# Mutational analysis of a helical minibinder against a ShKT domain-containing protein

The target was a ShKT domain-containing protein from Rhabditidae; the sequence used may represent one domain of it.

Target sequence: MLYSFFILALFSPLVISYTTKPPCCRDHLGTAACSKLMHQNTRLFAKRCNSDAEFRLIQCCSSCNTDGIGMAYDLIARSLVSEHCFDRYGPGFCDRYVNKTDVFEPHNTWSCDGENPQIAFRTCRKSCGYCNFSVVQYTLDNALQACRVQPVAEEKRRWRVKFYSTTTTTTSSPSPMEVINSTYQFWNHN

The binder was a 64-residue minibinder with two helices joined by a short loop.

Starting design: MKLTYNEVEDLFHSAIIAAFKLEDYLEAFDINSPEAQRILRRLERIVDILDEEVEKLYKEKKAQ

Here is the predicted structure of the unmutated complex.
């Protein structure tokens, strides 16, 4: 009996890349965007904070934490996560997230617990283990700590500058939101 | 031009992030612009193309 369990353990995959933490809690839609939404219709904003997991935990997570807007993160996060616990994408896509670390460098940012766990949460919520509440503790403290383990964000910004500029020395690049807004208005022929 | 697996994967996930952010912004502000919707569809098409290439390269690398 013990030898059978030992053999099964040896047969198990060598690398399992499930998440152990909630998605990083900040205003991923953009701080200015979330503030504008809250100002325009605070009641609707609060309703979204209390009924939509992606809005509450990812898009406007910091803004939803504002006193008087919605339920506290620790009280509502698990129920929101469990309401739509499934994978949006097929098993082939999500297998790449779960099993990727067994064939690639250990600091690959495109996994269940890499730099962009918010993508994994939206596309592979079940397969990545986000619905396993015995492992993933949905507290605000844990969700804020998840933001501190994104070591390549600064390097990606430098990488982008390298692609678009060969001689620039400026530090006054527009924010991503400013770039999107300028391009959007330009195409609409303001 | 031949890109490495990591380069194609970075492009793929960058395209997904851009598509999600644009879609989220348009939905959040109820923006119904034909030009913005065309840009979103083009991004989604780019994501689909890159997904196929990442899958191909992933299988090649895993087979090694």
């Amino acid at each position: 009996m013990l030898y059978s369990f030992f053999i099964l353990a040896l047969f198990s995959p060598l690398v399992i890349s499930y998440t152990t933490k909630p998605p990083c809690c900040r205003d991923h839609l953009g701080t200015a965007a979330c503030s504008k939404l809250m100002h325009q219709n605070t009641r609707l904003f609060a309703k979204r904070c209390n009924s939509d997991a992606e809005f509450r935990l990812i898009q406007c997570c910091s803004s939803c934490n504002t006193d008087g807007i919605g339920m506290a993160y620790d009280l509502i996060a698990r129920s929101l996560v469990s309401e739509h616990c499934f994978d949006r994408y097929g098993p082939g896509f999500c297998d790449r997230y779960v099993n990727k670390t067994d064939v690639f460098e250990p600091h690959n940012t495109w996994s269940c617990d890499g730099e962009n766990p918010q993508i994994a949460f939206r596309t592979c919520r079940k397969s990545c283990g986000y619905c396993n509440f015995s492992v993933v503790q949905y507290t605000l403290d844990n969700a804020l700590q998840a933001c501190r383990v994104q070591p390549v964000a600064e390097e990606k910004r430098r990488w982008r500058v390298k692609f678009y500029s060969t001689t620039t020395t400026t530090t006054s690049s527009p924010s991503p939101m400013e770039v999107i807004n300028s391009t959007y208005q330009f195409w609409n022929h303001n | 031009m031949k890109l490495t697996y990591n380069e194609v994967e970075d492009l793929f996930h960058s395209a997904i992030i851009a598509a999600f952010k644009l879609e989220d912004y348009l939905e959040a502000f109820d923006i119904n612009s034909p030009e913005a919707q065309r840009i979103l569809r083009r991004l989604e098409r780019i994501v689909d193309i890159l997904d196929e290439e990442v899958e191909k390269l992933y299988k090649e690398k895993k087979a090694q």

In the starting model, helix 1 supplied most of the contacts. Binder Y5, F12, I16, I17 and F20 lay along a target surface that included F104, F93, W110, I119, R122 and T123. Further along the helix, A28 and F29 sat against target L37, with F29 also touching A33 and K36. Helix 2 added charge: D51 and E55 formed salt bridges with target R96, while Y58 rested on R96 and F104.

All structures here are models, and every effect on binding is a computed estimate that has not been tested by experiment. Each design was compared with the parent sequence, meaning the best design so far, which changed only when a new design surpassed it.

## 1. I17V + F29R + S33T

Three mutations were made to the starting design. I17 contacted target W110 and I119, and F29 contacted A33, K36 and L37. S33, in the loop, had no steady target contact.

The combination was predicted to be damaging, and the parent sequence was kept. The model gave no reliable placement for the new side chains, so the loss cannot be assigned to one mutation. One plausible contributor is F29R, which put a positive charge where an aromatic ring had sat beside target K36.

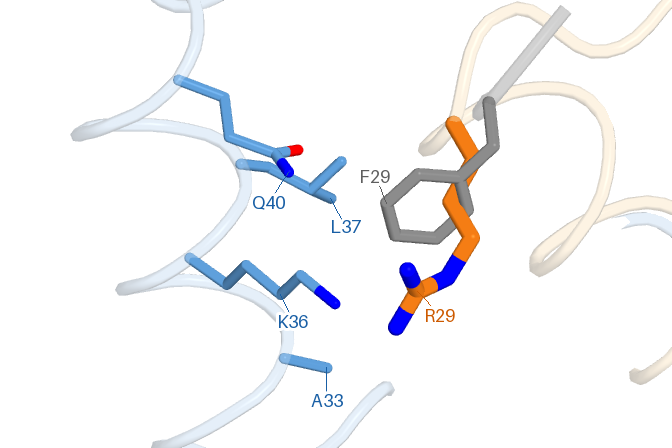
Close-up of F29R, with the old side chain in gray, the new one in orange and target residues A33, K36, L37 and Q40 in blue. Throughout, dashed lines are the polar contacts of just the one model drawn; the text follows the consensus of the predictions, so the two can differ.

## 2. I17L + A28M + K61D

This design again changed I17, which lay against target W110 and I119. It also replaced A28, a small residue touching L37, and K61, which rested on F104 from helix 2.

The mutations were predicted to be tolerated, with no meaningful change overall, and the parent sequence stayed in place. The binder shifted slightly on the target. L17 kept W110 and exchanged I119 for Q118, while M28 reached R48 and F55 as well as L37. D61 lost its partner, and Y58 no longer touched F104. The wider reach of the longer M28 may have offset these losses.

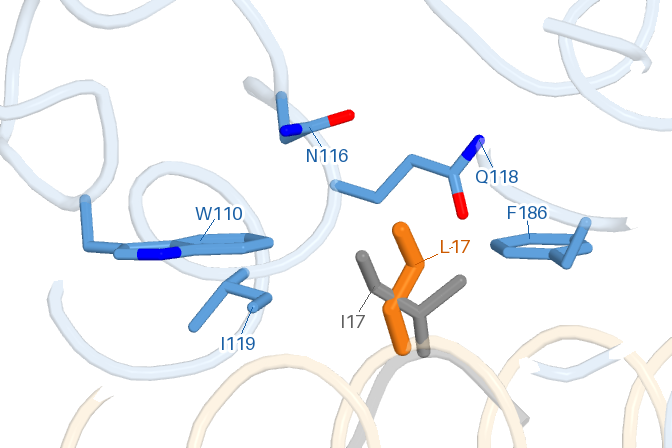
Close-up of I17L with target residues W110, N116, Q118, I119 and F186.

## 3. Y5L + F20N + A28M

Here Y5, which contacted target F104, became leucine, and F20, which lay against R122 and T123, became asparagine. A28M was included again, at the position facing L37.

The modelled interaction became much weaker, and the parent sequence was retained. None of the three new side chains had a dependable position. A28M had been tolerated in another combination, so suspicion falls more on Y5L and F20N, both of which removed an aromatic ring. The design does not separate them.

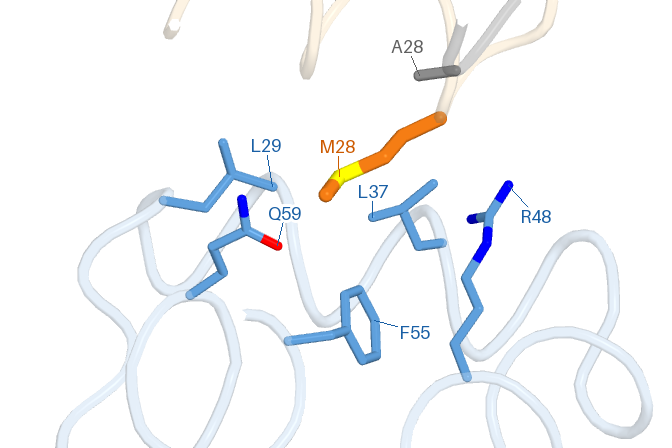
Close-up of A28M with target residues L29, L37, R48, F55 and Q59.

## 4. S14A + I17D + L22Q

All three mutations lay on helix 1. I17 contacted target W110 and I119, whereas S14 and L22 had no steady contact with the target.

This combination was predicted to be strongly advantageous and became the new parent sequence. The binder moved on the target surface, and D17 formed hydrogen bonds to H28 and Q118. A14 came only marginally close to W187, Q22 still lacked a steady partner, and H13 lost its hydrogen bond to Y97. The new polar contacts of D17 are the clearest candidate for the gain, although the three mutations were not separated here.

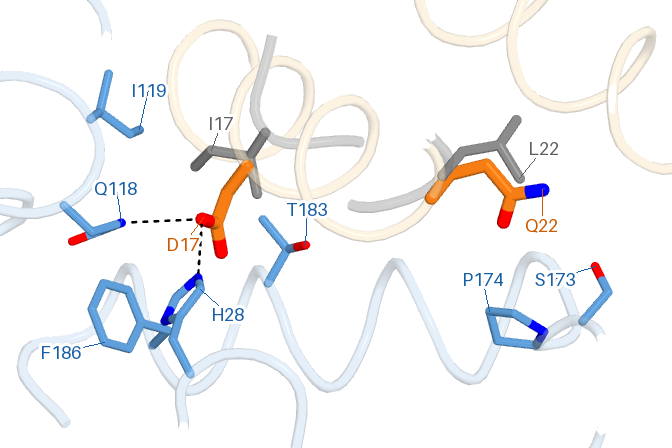
Close-up of I17D and L22Q with target residues H28, Q118, I119, S173, P174, T183 and F186.

## 5. D10S + I16P + E55D

In the new parent sequence, D10 made slight contact with target T109, I16 lay against I119, and E55 formed a salt bridge with R96. The mutations changed all three.

Binding was predicted to be severely damaged, so the parent sequence did not change. The modelled positions of the new residues were too uncertain to interpret contact by contact. Proline is poorly suited to the interior of a helix, which makes I16P a likely contributor, but the effects of D10S and E55D remain unresolved.

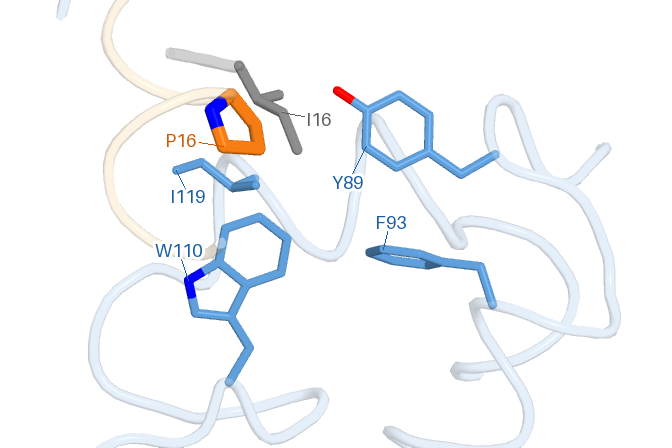
Close-up of I16P with target residues Y89, F93, W110 and I119.

## 6. D17I

This single mutation returned position 17 to its original isoleucine while leaving A14 and Q22 in place. D17 had been hydrogen-bonded to target H28 and Q118.

The modelled interaction became far weaker, and D17 was kept. I17 instead lay against I119 and F186, the binder shifted, and K62 lost its contact with V103. Greater hydrophobic contact apparently did not compensate for the missing hydrogen bonds. With the rest of the sequence unchanged, the result supports an important role for D17 in this parent.

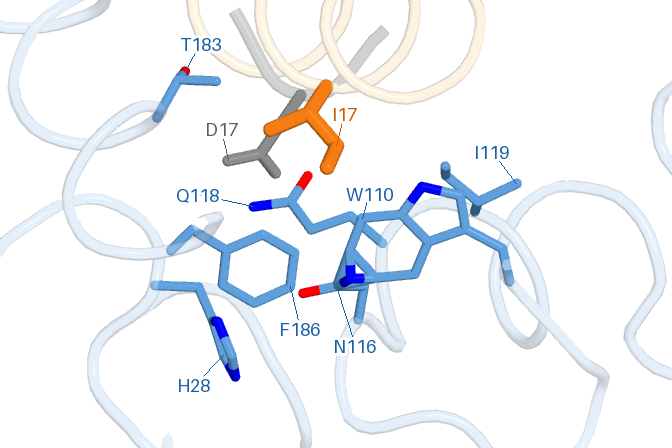
Close-up of D17I with target residues H28, W110, N116, Q118, I119, T183 and F186.

## 7. Y25H

Y25, on helix 1, contacted target L29 and T171. The mutation replaced it with histidine.

A large loss was predicted, and the parent sequence remained in use. The binder shifted, leaving H25 with only a marginal contact to L29. Histidine is smaller and more polar than tyrosine, which may make it a poorer partner for this leucine.

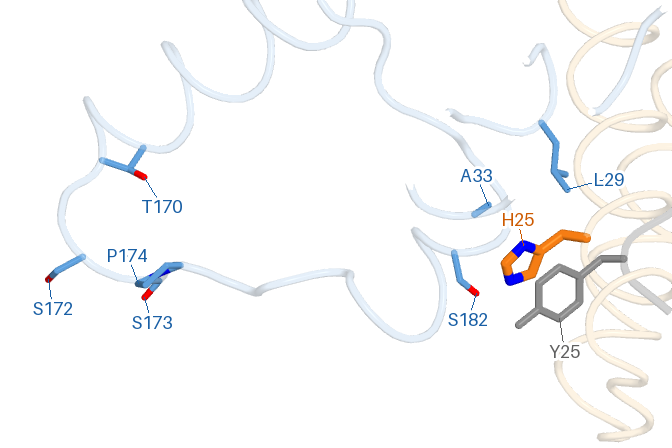
Close-up of Y25H with target residues L29, A33, T170, S172, S173, P174 and S182.

## 8. D17A

Position 17 was changed again, this time to alanine. In the parent sequence, D17 held its hydrogen bonds to target H28 and Q118.

The mutation was predicted to be damaging, though less so than D17I, and it was not carried forward. A17 made only slight contact with I119, and the binder changed position. Alanine cannot replace the side-chain hydrogen bonds of aspartate, a likely reason for the weaker modelled interaction.

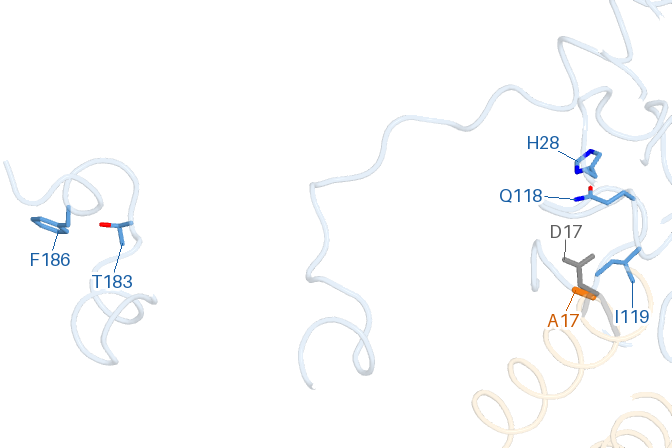
Close-up of D17A with target residues H28, Q118, I119, T183 and F186.

## 9. F12L + F20W + K21R

These neighbouring positions all faced the target. F12 lay against F93 and W110; F20 touched R88, Y89, R122 and T123; and K21 contacted H28.

Together the mutations were predicted to be damaging, and the parent sequence was retained. L12 had only slight contact with F93 and R96, while W20 kept Y89, R122 and T123 but lost R88. R21 left H28 for a marginal contact with T183. Losing the aromatic ring at position 12 may have contributed, but the shifted pose and joint mutations prevent a firm assignment.

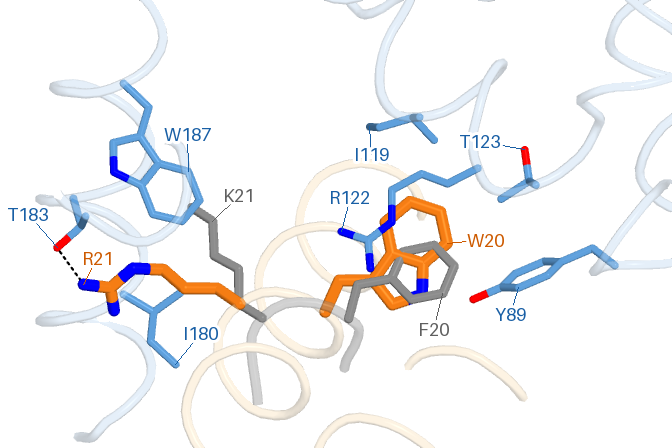
Close-up of F20W and K21R with target residues Y89, I119, R122, T123, I180, T183 and W187.

## 10. I39L

I39, near the start of helix 2, had no steady target contact. It was replaced by leucine.

The mutation was predicted to be advantageous, and L39 entered the parent sequence. L39 now touched target F186. The binder also shifted, bringing E7 into a salt bridge with K162, L11 against F163 and K21 against W187, while K62 lost V103. Isoleucine and leucine have similar size and polarity, so the benefit may owe more to the altered placement than to side-chain character.

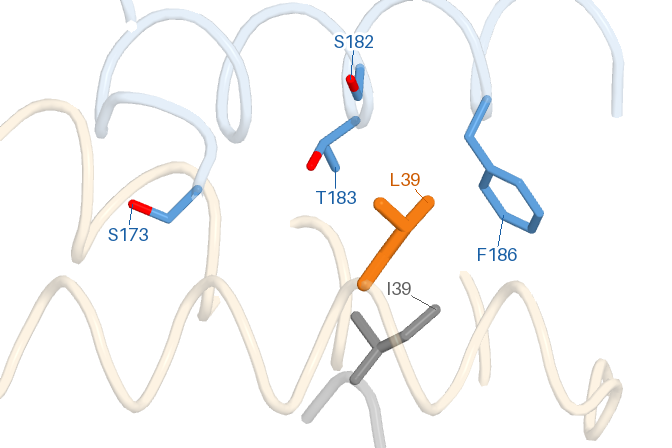
Close-up of I39L with target residues S173, S182, T183 and F186.

## 11. Y25M

After the shift in pose, Y25 lay against target L29, A33, F186, W187 and N190, and its side chain was hydrogen-bonded to the backbone of W187 and N190. Methionine replaced it.

Overall, the mutation was predicted to be tolerated without clear benefit, so Y25 stayed in the parent sequence. M25 kept L29, A33 and W187 but lost the hydrogen bonds. Elsewhere, Y5 gained F104, A15 gained I180 and I16 gained F93, while L11 lost F163, K21 lost H28 and E23 lost its salt bridge with R122. The hydrophobic side chain of methionine probably preserved enough contact to offset the lost polar interactions.

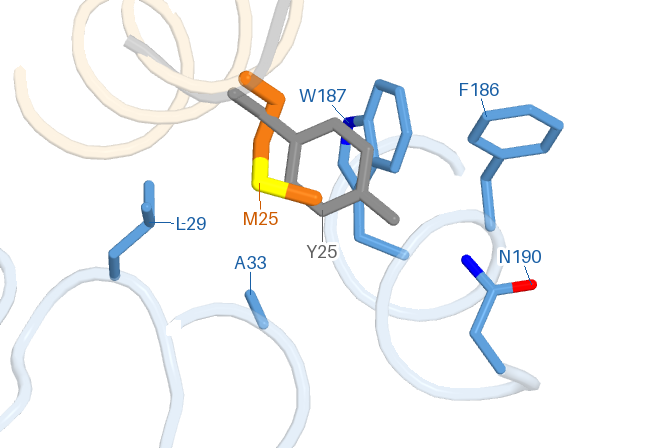
Close-up of Y25M with target residues L29, A33, F186, W187 and N190.

## 12. E7Q + F12Y + E55D

E7 formed a salt bridge with target K162, F12 lay against F93 and W110, and E55 formed salt bridges with R96 and K100. All three residues were changed.

The modelled interaction weakened greatly, and the parent sequence was kept. Q7 had no steady partner, Y12 retained both aromatic contacts, and D55 kept R96 but lost K100. D17 also lost its hydrogen bond to Q118, despite new contacts from Y5, E9 and I16. The shorter side chain of D55 may explain its lost contact, but the contacts do not show which mutation caused the overall decline.

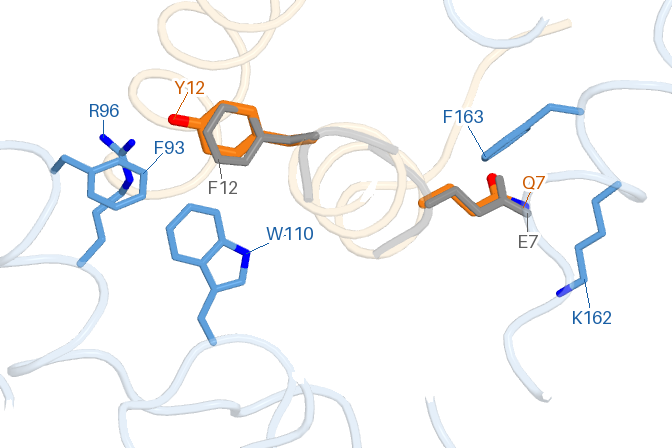
Close-up of F12Y and E7Q with target residues F93, R96, W110, K162 and F163.

## 13. E9S + Y25M + A28L

E9 was hydrogen-bonded to target W110, and Y25 retained the broad contacts described above. A28 touched L37. This design changed all three positions.

The combination was predicted to be advantageous and became the parent sequence. S9 kept its hydrogen bond to W110 and also lay against the ring. M25 held L29, A33 and W187, while L28 reached R48 and F55 in addition to L37, with its backbone hydrogen-bonded to R48. The salt bridges from E7 to K162 and E23 to R122 disappeared. Since Y25M alone had brought no clear benefit, the larger hydrophobic side chain at position 28 is a plausible contributor, alongside E9S.

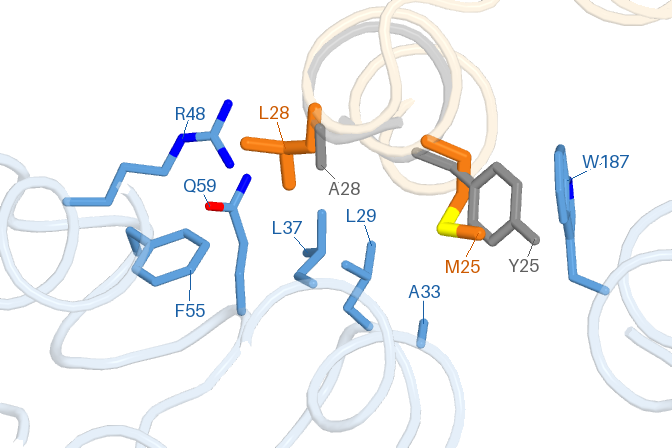
Close-up of Y25M and A28L with target residues L29, A33, L37, R48, F55, Q59 and W187.

## 14. E7V + L43P + I46M

E7 no longer had a steady target contact. On helix 2, L43 lay against target V179, I180 and T183, and I46 contacted P176 and V179. The mutations replaced all three.

A severe loss was predicted, and none of these mutations was carried forward. The binder shifted, and positions 43 and 46 both lost their target contacts. A15 also lost I180, and Q22 lost W187. Proline within helix 2 is a likely source of disruption, but the separate effect of I46M is unknown.

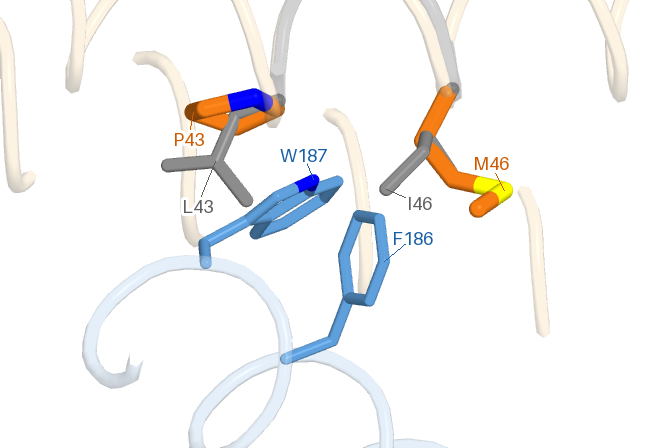
Close-up of I46M and L43P, with the old binder laid onto the new pose, and target residues F186 and W187.

## 15. M25Y

Tyrosine was restored at position 25, where M25 contacted target L29, A33 and W187. S9 and L28 remained in place.

The predicted interaction was essentially unchanged, so the parent sequence kept M25. Y25 regained F186 and N190, including a hydrogen bond to the backbone of N190. Q22 and L39 also gained F186, but A15 lost I180, and Q22 and I31 lost W187. These exchanges offer a plausible explanation for the neutral result.

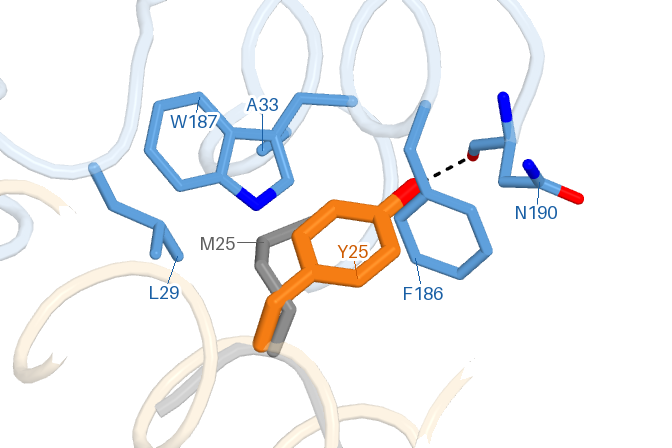
Close-up of M25Y with target residues L29, A33, F186, W187 and N190.

## Final design and what this target favors

The best design was the parent sequence established by E9S + Y25M + A28L. It also carried S14A, I17D, L22Q and I39L, and was predicted to bind far better than the starting design.

Final design: MKLTYNEVSDLFHAAIDAAFKQEDMLELFDINSPEAQRLLRRLERIVDILDEEVEKLYKEKKAQ

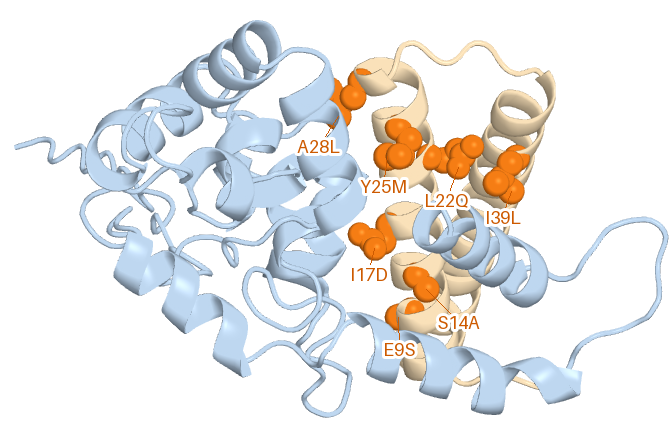
The whole final complex, with the target in pale blue, the binder in pale orange and side chains that differ from the starting design shown as orange spheres.

The predictions favor a binder whose first helix combines aromatic and hydrophobic contacts with a few well-placed polar ones. Position 17 gives the clearest lesson: aspartate, hydrogen-bonded to target H28 and Q118, outperformed both isoleucine and alanine when each was tested alone in the improved parent. In the final model, D17 also reached Y184.

Position 25 favors a side chain able to maintain hydrophobic contact with L29. Tyrosine and methionine were nearly interchangeable, whereas histidine was predicted to be strongly damaging. At position 28, leucine or methionine can reach L37, R48 and F55; leucine belonged to an advantageous combination, but its separate effect is unknown. Leucine is also favored at position 39, although the accompanying shift in pose obscures the reason.

Aromatic residues at positions 5, 12, 20 and 29 are sensible to retain. They meet a surface that includes F104, F93, W110, Y89 and L37, and every replacement tried there belonged to a damaging combination. Serine at position 9 is compatible with the W110 contact. On helix 2, D51 and E55 provide negative charge opposite R96, with E55 also reaching K100; shortening E55 to aspartate appeared only in damaging combinations. L43 and I46 supply hydrophobic contact near P176, V179 and I180.

The main cautions are to avoid losing the polar contacts of D17, placing histidine at position 25, or introducing proline within either helix. The proline warning is less certain, because both examples came with other mutations.